Interviewer: The target is hydrogenase maturation factor HypA from Desulfomonile tiedjei.

Target sequence: MHEMAIVQSIMEILEQQATLHNAKKIVRVSLEFGALTGVMPASIEFGFEVLSKGGIAEGAALDIHIIPIKLYCFDCKKEVTLEDYQPMCPVCSSTSVHIIQGRDEMRIASLEIEDGSS

Starting minibinder: NGPLIILKLRINFDPDGNVAYIEAFARRDGKLYVIFLDKNGKEIGYKELPPTMTPEEFSKLDFKEEAEALL

Computed backbone of the complex, before any changes:
């Protein structure tokens, strides 16, 4: 399961961060995924519930943000946000474009901890 | 009113997975603050918050612009 492997990697990072910050409890985790990764939020949520069970992040709120696809068009000289990927500017049909976000982001944006004194 | 009492920490990461900055939701001298810390835990700024703000309300707020101006 692709999403389960992603969640397992996330859980390892959460455990490392909890140790580093002397956390007793992680109460919120915010994740970001690029739209082109194809990650399904429901699959991430399920994997998180399963893999967090019995651990420091059990019961934590999970926020998942899908980063939308943006292109820069060199002919229009502006950014354009896409609903679906296409290899050209939706305004002028130029192929002189590049993706500036939404391709492959897979990261923890933030986490919240309680009893992290010190 | 007393020492620094940390109610919640929010740890913010850069795209490479390193700590970029930390927000401490805390009471200090009887007032409620968000305290901005750098990656090494050094205080780099603060903003006073309404005294009745709950940790749940804090979780919904975004201080990215304030933090970036301090870094």

All structures and outcomes here are computational predictions, not laboratory measurements.

What happens when the binder takes F13->T + S59->D?

Designer: The predicted effect is strongly negative, and the variant has no reliable placement on the target. In the starting design, F13 on the binder's first strand rests against target Q17 and I108 through L111, while S59 on its first helix hydrogen-bonds to target E112. Threonine offers much less surface than a ring, and aspartate brings a negative charge toward a glutamate, so either could be responsible.

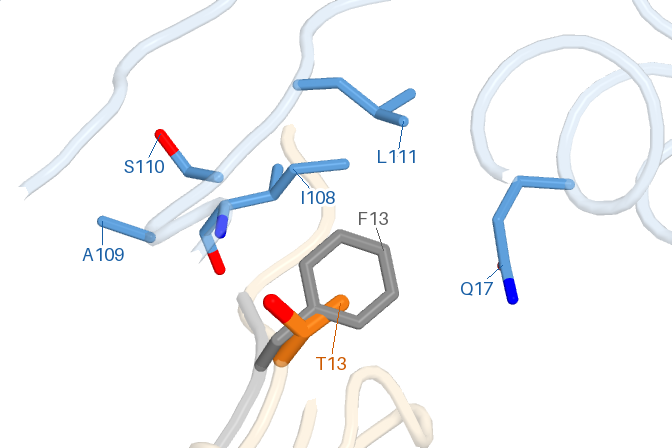
F13->T is overlaid on the earlier pose beside target Q17 and I108 through L111, with the old side chain gray, the new one orange and target residues blue. Only one of the repeated predictions is pictured each time, with dashes for its possible hydrogen bonds; the text follows the consensus of the predictions, so the two can differ.

Interviewer: What about K8->R + V19->Y?

Designer: This is a much poorer predicted binder, with no dependable pose. Binder K8 forms a salt bridge with target E112, and loop residue V19 only grazes target Q17 and H21. Arginine keeps the charge, so the old contacts offer no clear explanation, though the bulk of tyrosine may matter.

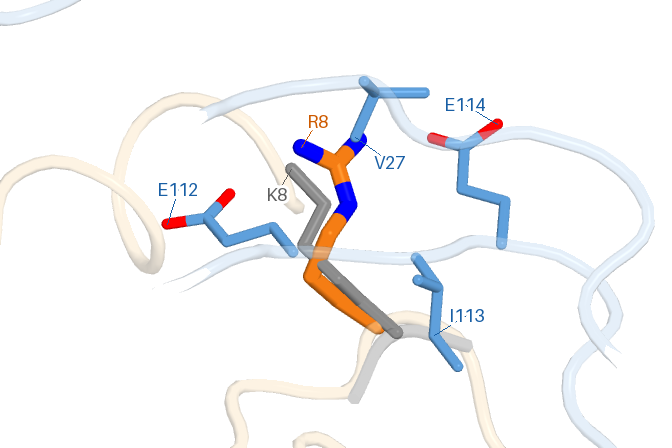
K8->R is overlaid on the earlier pose near target V27, E112, I113 and E114.

Interviewer: And K8->Y + R10->H + I11->H?

Designer: Together they are predicted to weaken binding greatly, leaving the docking uncertain. Binder K8 and R10 both form salt bridges with target E112, which tyrosine and a mostly neutral histidine would give up. A polar ring also replaces I11, which lies against target H21 and L111. The three effects cannot be separated.

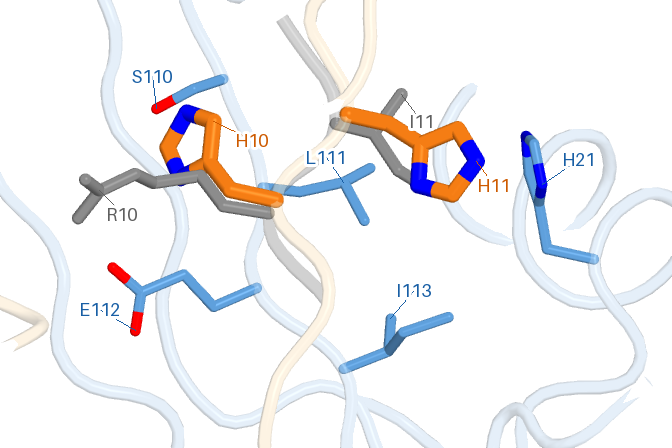
I11->H and R10->H are superimposed on the earlier pose by target H21 and S110 through I113.

Interviewer: How does R10->I + S59->D fare?

Designer: It is a poorer predicted binder. Binder I10 still touches target E112 but cannot make arginine's salt bridge, and D59 replaces a hydrogen bond to E112 with a like charge close by. Both changes plausibly make that glutamate harder to accommodate. The starting design remains the incumbent.

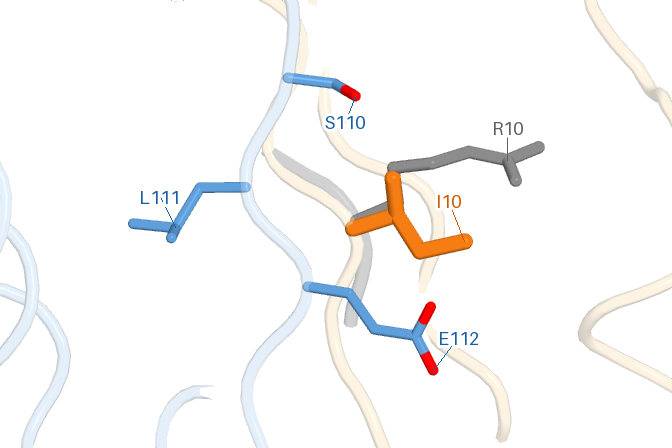
R10->I is shown with target S110, L111 and E112.

Interviewer: What comes of I11->H + N12->D + P15->L?

Designer: The predicted effect is heavily negative, with no trustworthy arrangement of the complex. Binder I11 again gives way to a more polar residue beside target L111. N12 only brushes target A109 and S110, while P15, in a loop, leans on target R107. Losing the isoleucine is a reasonable suspect, but the added charge or the looser loop could contribute.

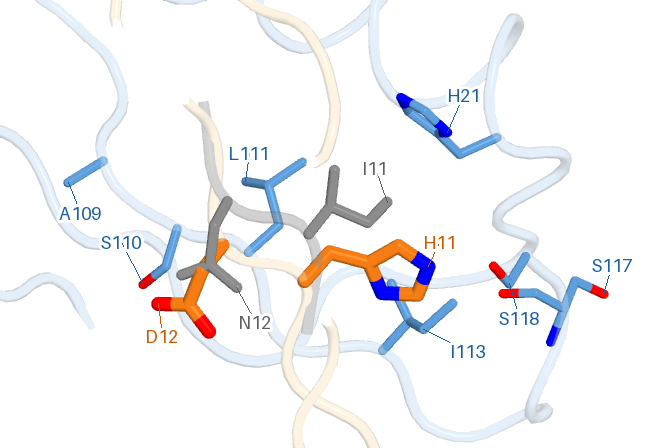
I11->H and N12->D appear with target H21, A109, S110, L111, I113, S117 and S118.

Interviewer: What does K8->W + P15->K do?

Designer: It is predicted to strengthen binding and becomes the incumbent. Position 8 gives up its salt bridge with target E112, and the broad tryptophan ring lies against target V27 and E114. Binder K15 keeps the contact with target R107, despite their like charges.

Elsewhere, binder I6 gains contact with target D115, L7 makes a backbone hydrogen bond to that same residue, and S59 gains a hydrogen bond to target R28. The longer strand pairing may explain the improvement, though neither mutation is tested alone.

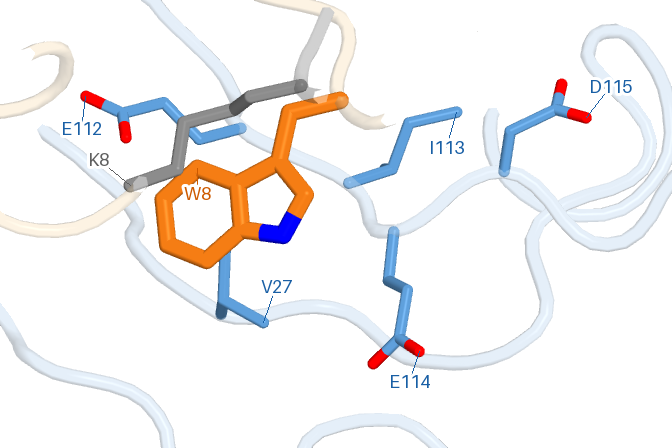
K8->W is shown among target V27 and E112 through D115.

Interviewer: From there, what about I11->V + S59->N?

Designer: Predicted binding weakens sharply, and the pose becomes unreliable. Valine is one carbon shorter than binder I11 and may fill the space by target H21 and L111 less well. Asparagine is longer than binder S59 and may not reproduce its hydrogen bonds to target R28 and E112.

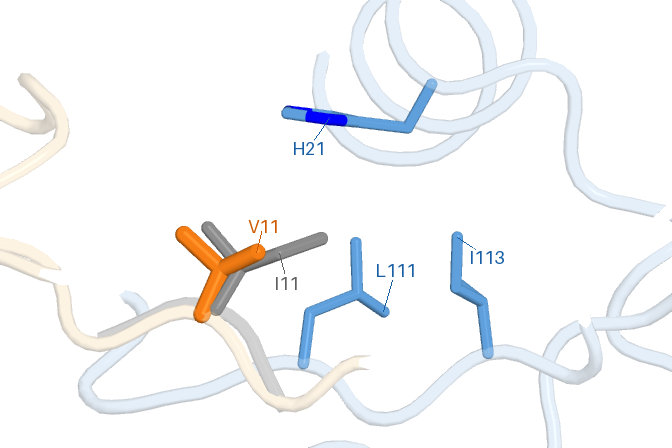
I11->V is laid onto the earlier pose beside target H21, L111 and I113.

Interviewer: How about L7->A + L9->I?

Designer: That gives a far poorer predicted binder, which cannot be placed with confidence. Binder L7 and L9 make backbone hydrogen bonds to target D115 and I113 respectively, and L9 also nestles against I113. The new residues could in principle keep those bonds, so the cause is unclear. Alanine's lower preference for strands is one possibility.

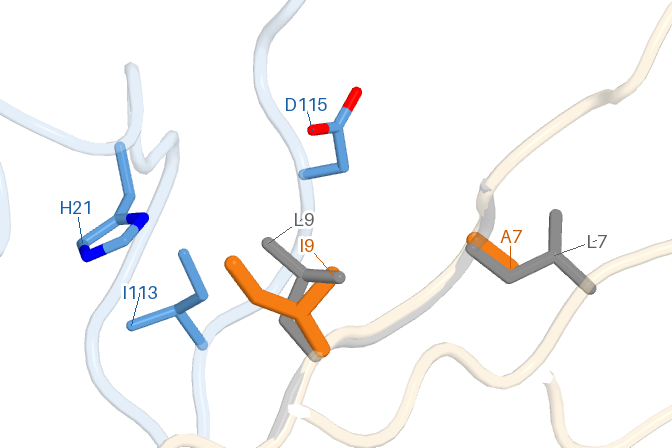
L9->I and L7->A are overlaid on the earlier pose near target H21, I113 and D115.

Interviewer: And L9->D + S59->Q?

Designer: The predicted effect is large and negative, with no settled pose. Aspartate at binder position 9 would put a negative charge beside hydrophobic target I113 and near acidic D115. Glutamine at binder position 59 may be too long for the hydrogen bonds that serine makes.

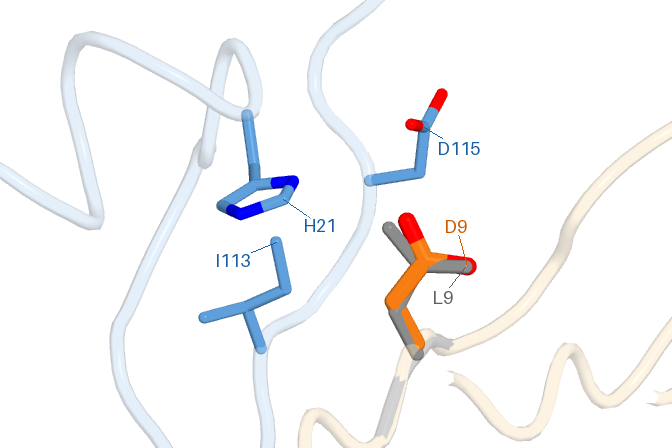
L9->D is superimposed on the earlier pose with target H21, I113 and D115.

Interviewer: What follows from D14->Y + K15->Y + S59->L?

Designer: They are predicted to weaken binding substantially, and no convincing complex emerges. Binder D14 has no stable target contact, and K15 lies against target R107. Removing the like charge there might seem helpful, but this variant also adds two bulky rings and replaces S59 with a side chain that cannot hydrogen-bond to target R28 or E112.

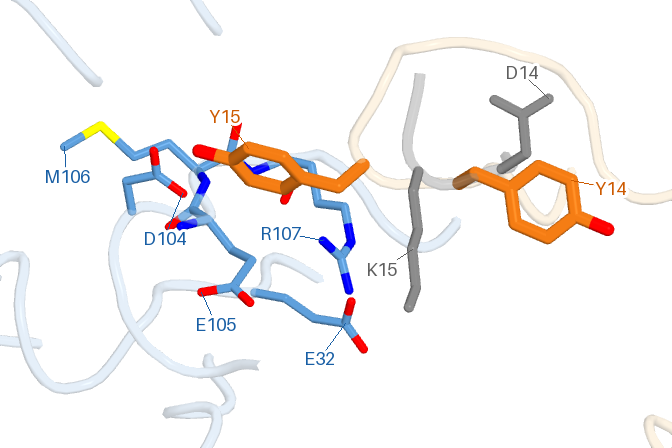
K15->Y and D14->Y are laid onto the earlier pose near target E32 and D104 through R107.

Interviewer: What about L9->M + R10->K + I22->A?

Designer: It is a much poorer predicted binder, with an uncertain docking position. Methionine keeps position 9 hydrophobic beside target I113, and lysine keeps position 10 positive beside target E112, so the contacts do not readily explain this. Binder I22, on the second strand, only skims target H21, but shrinking it might disturb the binder's own fold.

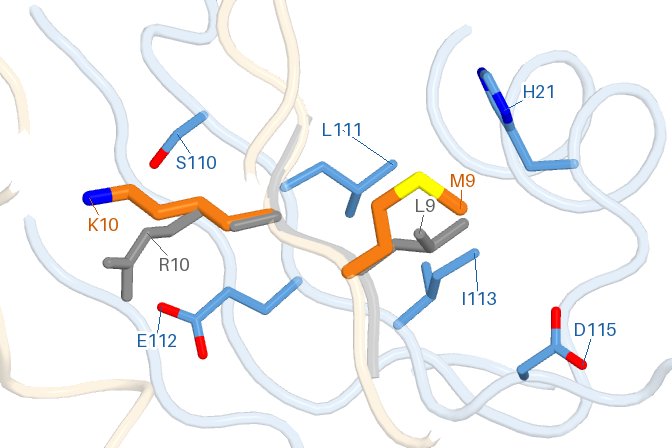
L9->M and R10->K are overlaid on the earlier pose by target H21, S110 through I113, and D115.

Interviewer: How does W8->F + L9->V + D14->E turn out?

Designer: Predicted binding is far weaker, and there is no credible pose. Two binder side chains shrink together: W8, which covers target V27 and E114, and L9, which meets target I113. Lost surface is a plausible cause, although the change at D14, which has no lasting target contact, cannot be excluded.

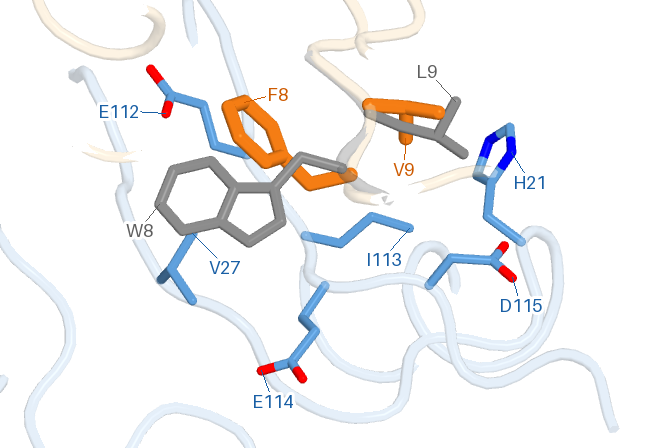
L9->V and W8->F are superimposed on the earlier pose near target H21, V27 and E112 through D115.

Interviewer: And R10->A + K15->E + S59->G?

Designer: The predicted effect is severely negative, leaving the placement unresolved. Binder R10 and S59 both lose the groups that engage target E112. Glutamate at binder position 15 could in principle attract target R107, but any such benefit does not rescue the combination.

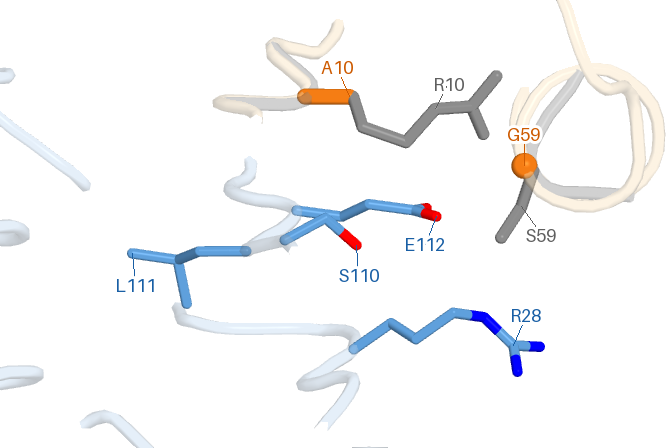
R10->A and S59->G are laid onto the earlier pose with target R28, S110, L111 and E112.

Interviewer: What happens with L7->F + R10->L?

Designer: This pair is predicted to weaken binding considerably, with no dependable docking. Leucine cannot keep binder R10's salt bridge to target E112. Binder L7 holds target D115 through its backbone, so a larger ring there has no obvious contact to improve.

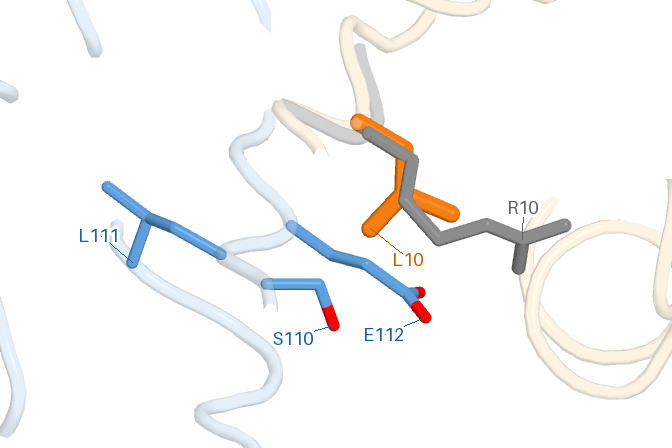
R10->L is overlaid on the earlier pose beside target S110, L111 and E112.

Interviewer: What about L9->K + K60->Q?

Designer: It is a far better predicted binder and becomes the incumbent. Binder K9 keeps leucine's backbone hydrogen bond and side-chain contact with target I113, and adds a salt bridge to target D115 and a hydrogen bond to the backbone of target H21. Lysine seems suited to this site because its carbon chain can cover the isoleucine while its charged tip reaches polar partners.

On the binder's first helix, Q60 lightly touches target R28, where K60 had no steady contact. The contacts point toward K9, but removing a positive charge near R28 may also help.

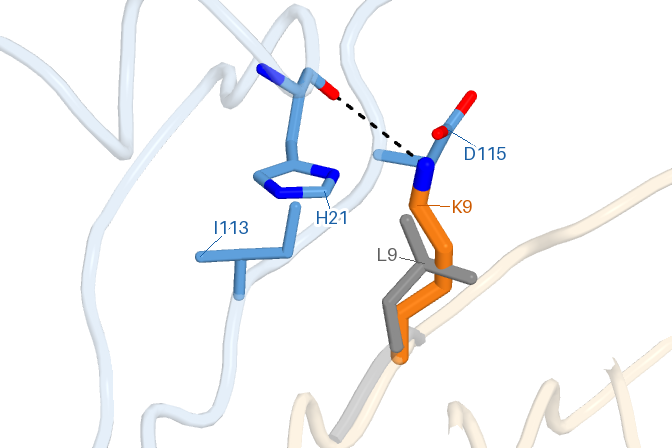
L9->K is shown with target H21, I113 and D115.

Interviewer: On that background, how does F13->T + V19->R do?

Designer: The predicted effect is strongly negative. Binder T13 keeps the backbone pairing with target A109 and hydrogen-bonds to the backbone of target I108 and A109, but the ring's broad contact from Q17 to L111 is gone. R19 loses valine's faint touch on target H21. Binder I11 and I22 gain contact with target L111 and H21 respectively, yet this does not compensate. Both variants carrying T13 fare badly, which suggests that the ring matters.

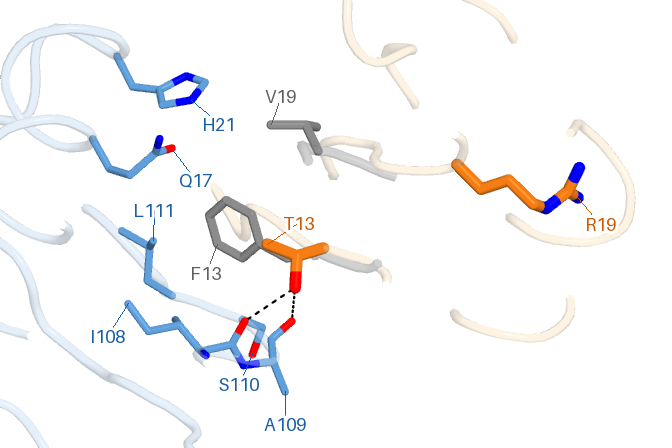
F13->T and V19->R appear with target Q17, H21 and I108 through L111.

Interviewer: And I6->M + V19->F?

Designer: They are predicted to weaken binding. Binder M6 rests against target D115 just as isoleucine does, while F19 loses the slight contact with target H21. Binder R10 and I11 gain contacts with target S110 and L111, so the interface does not explain the decline well. Every larger residue tried at position 19 appears in a losing variant, though never alone.

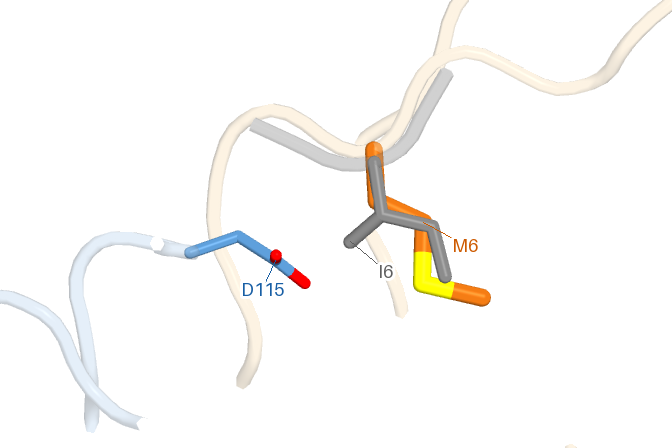
I6->M is shown beside target D115.

Interviewer: What does L32->S + F58->W + E66->D give?

Designer: A better predicted binder, which becomes the incumbent. Binder W58, on the first helix, just reaches target E112, where phenylalanine had no steady contact. Position 32 on the third strand and position 66 on the second helix have no stable target contact before or after. Binder R10 gains contact with target S110, while W8 loses a hydrogen bond to target E112. These small shifts do not clearly account for the gain, and no single mutation can take the credit.

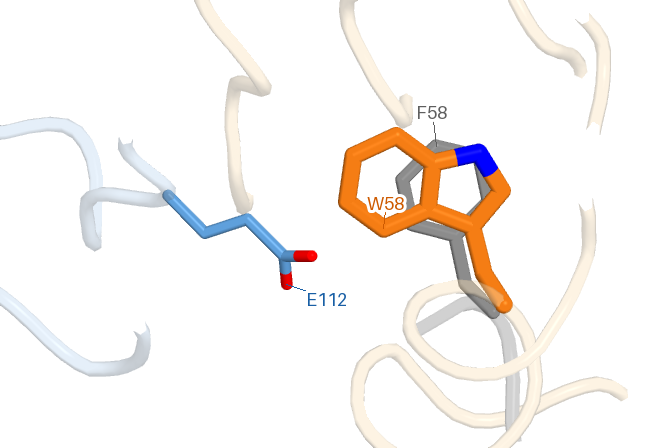
F58->W is shown next to target E112.

Interviewer: Which design is best overall?

Designer: That incumbent, which carries K8->W + L9->K + P15->K + L32->S + F58->W + K60->Q + E66->D. It is a far better predicted binder than the starting design, and its interface is modelled with confidence.

Final sequence: NGPLIILWKRINFDKDGNVAYIEAFARRDGKSYVIFLDKNGKEIGYKELPPTMTPEEWSQLDFKEDAEALL

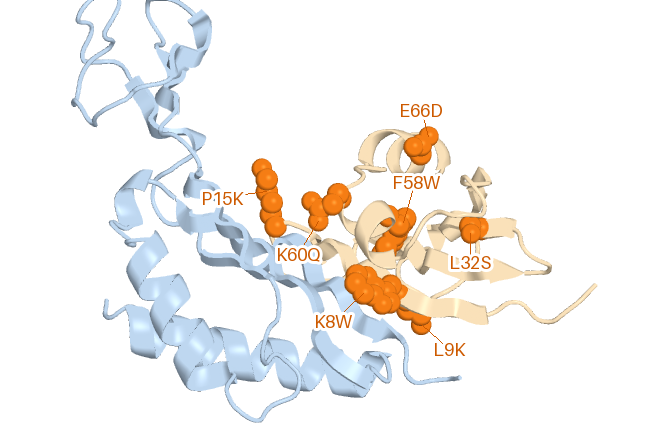
The whole final complex shows the target in pale blue and the binder in pale orange, with side chains that differ from the start as orange spheres.

Interviewer: What does this target want from a binder?

Designer: The predictions favor a strand paired along the target's own, with binder positions 7, 9, 11 and 13 making backbone hydrogen bonds to target D115, I113, L111 and A109. Along that strand, they favor tryptophan at 8 over target V27 and E114, lysine at 9 reaching target D115, arginine at 10 pairing with target E112, isoleucine at 11 against target H21, L111 and I113, and phenylalanine at 13 covering target Q17 and I108 through L111. Binder I6 and K15 flank these, against target D115 and R107, and a small serine at 59 links target R28 and E112.

They disfavor acidic residues near target E112 or D115, smaller or polar replacements at binder positions 11 and 13, bulk at 19, and giving up R10 or S59. Because the mutations all come in combinations, these preferences are inferences, and even chemically conservative swaps appear in variants with much weaker predicted binding.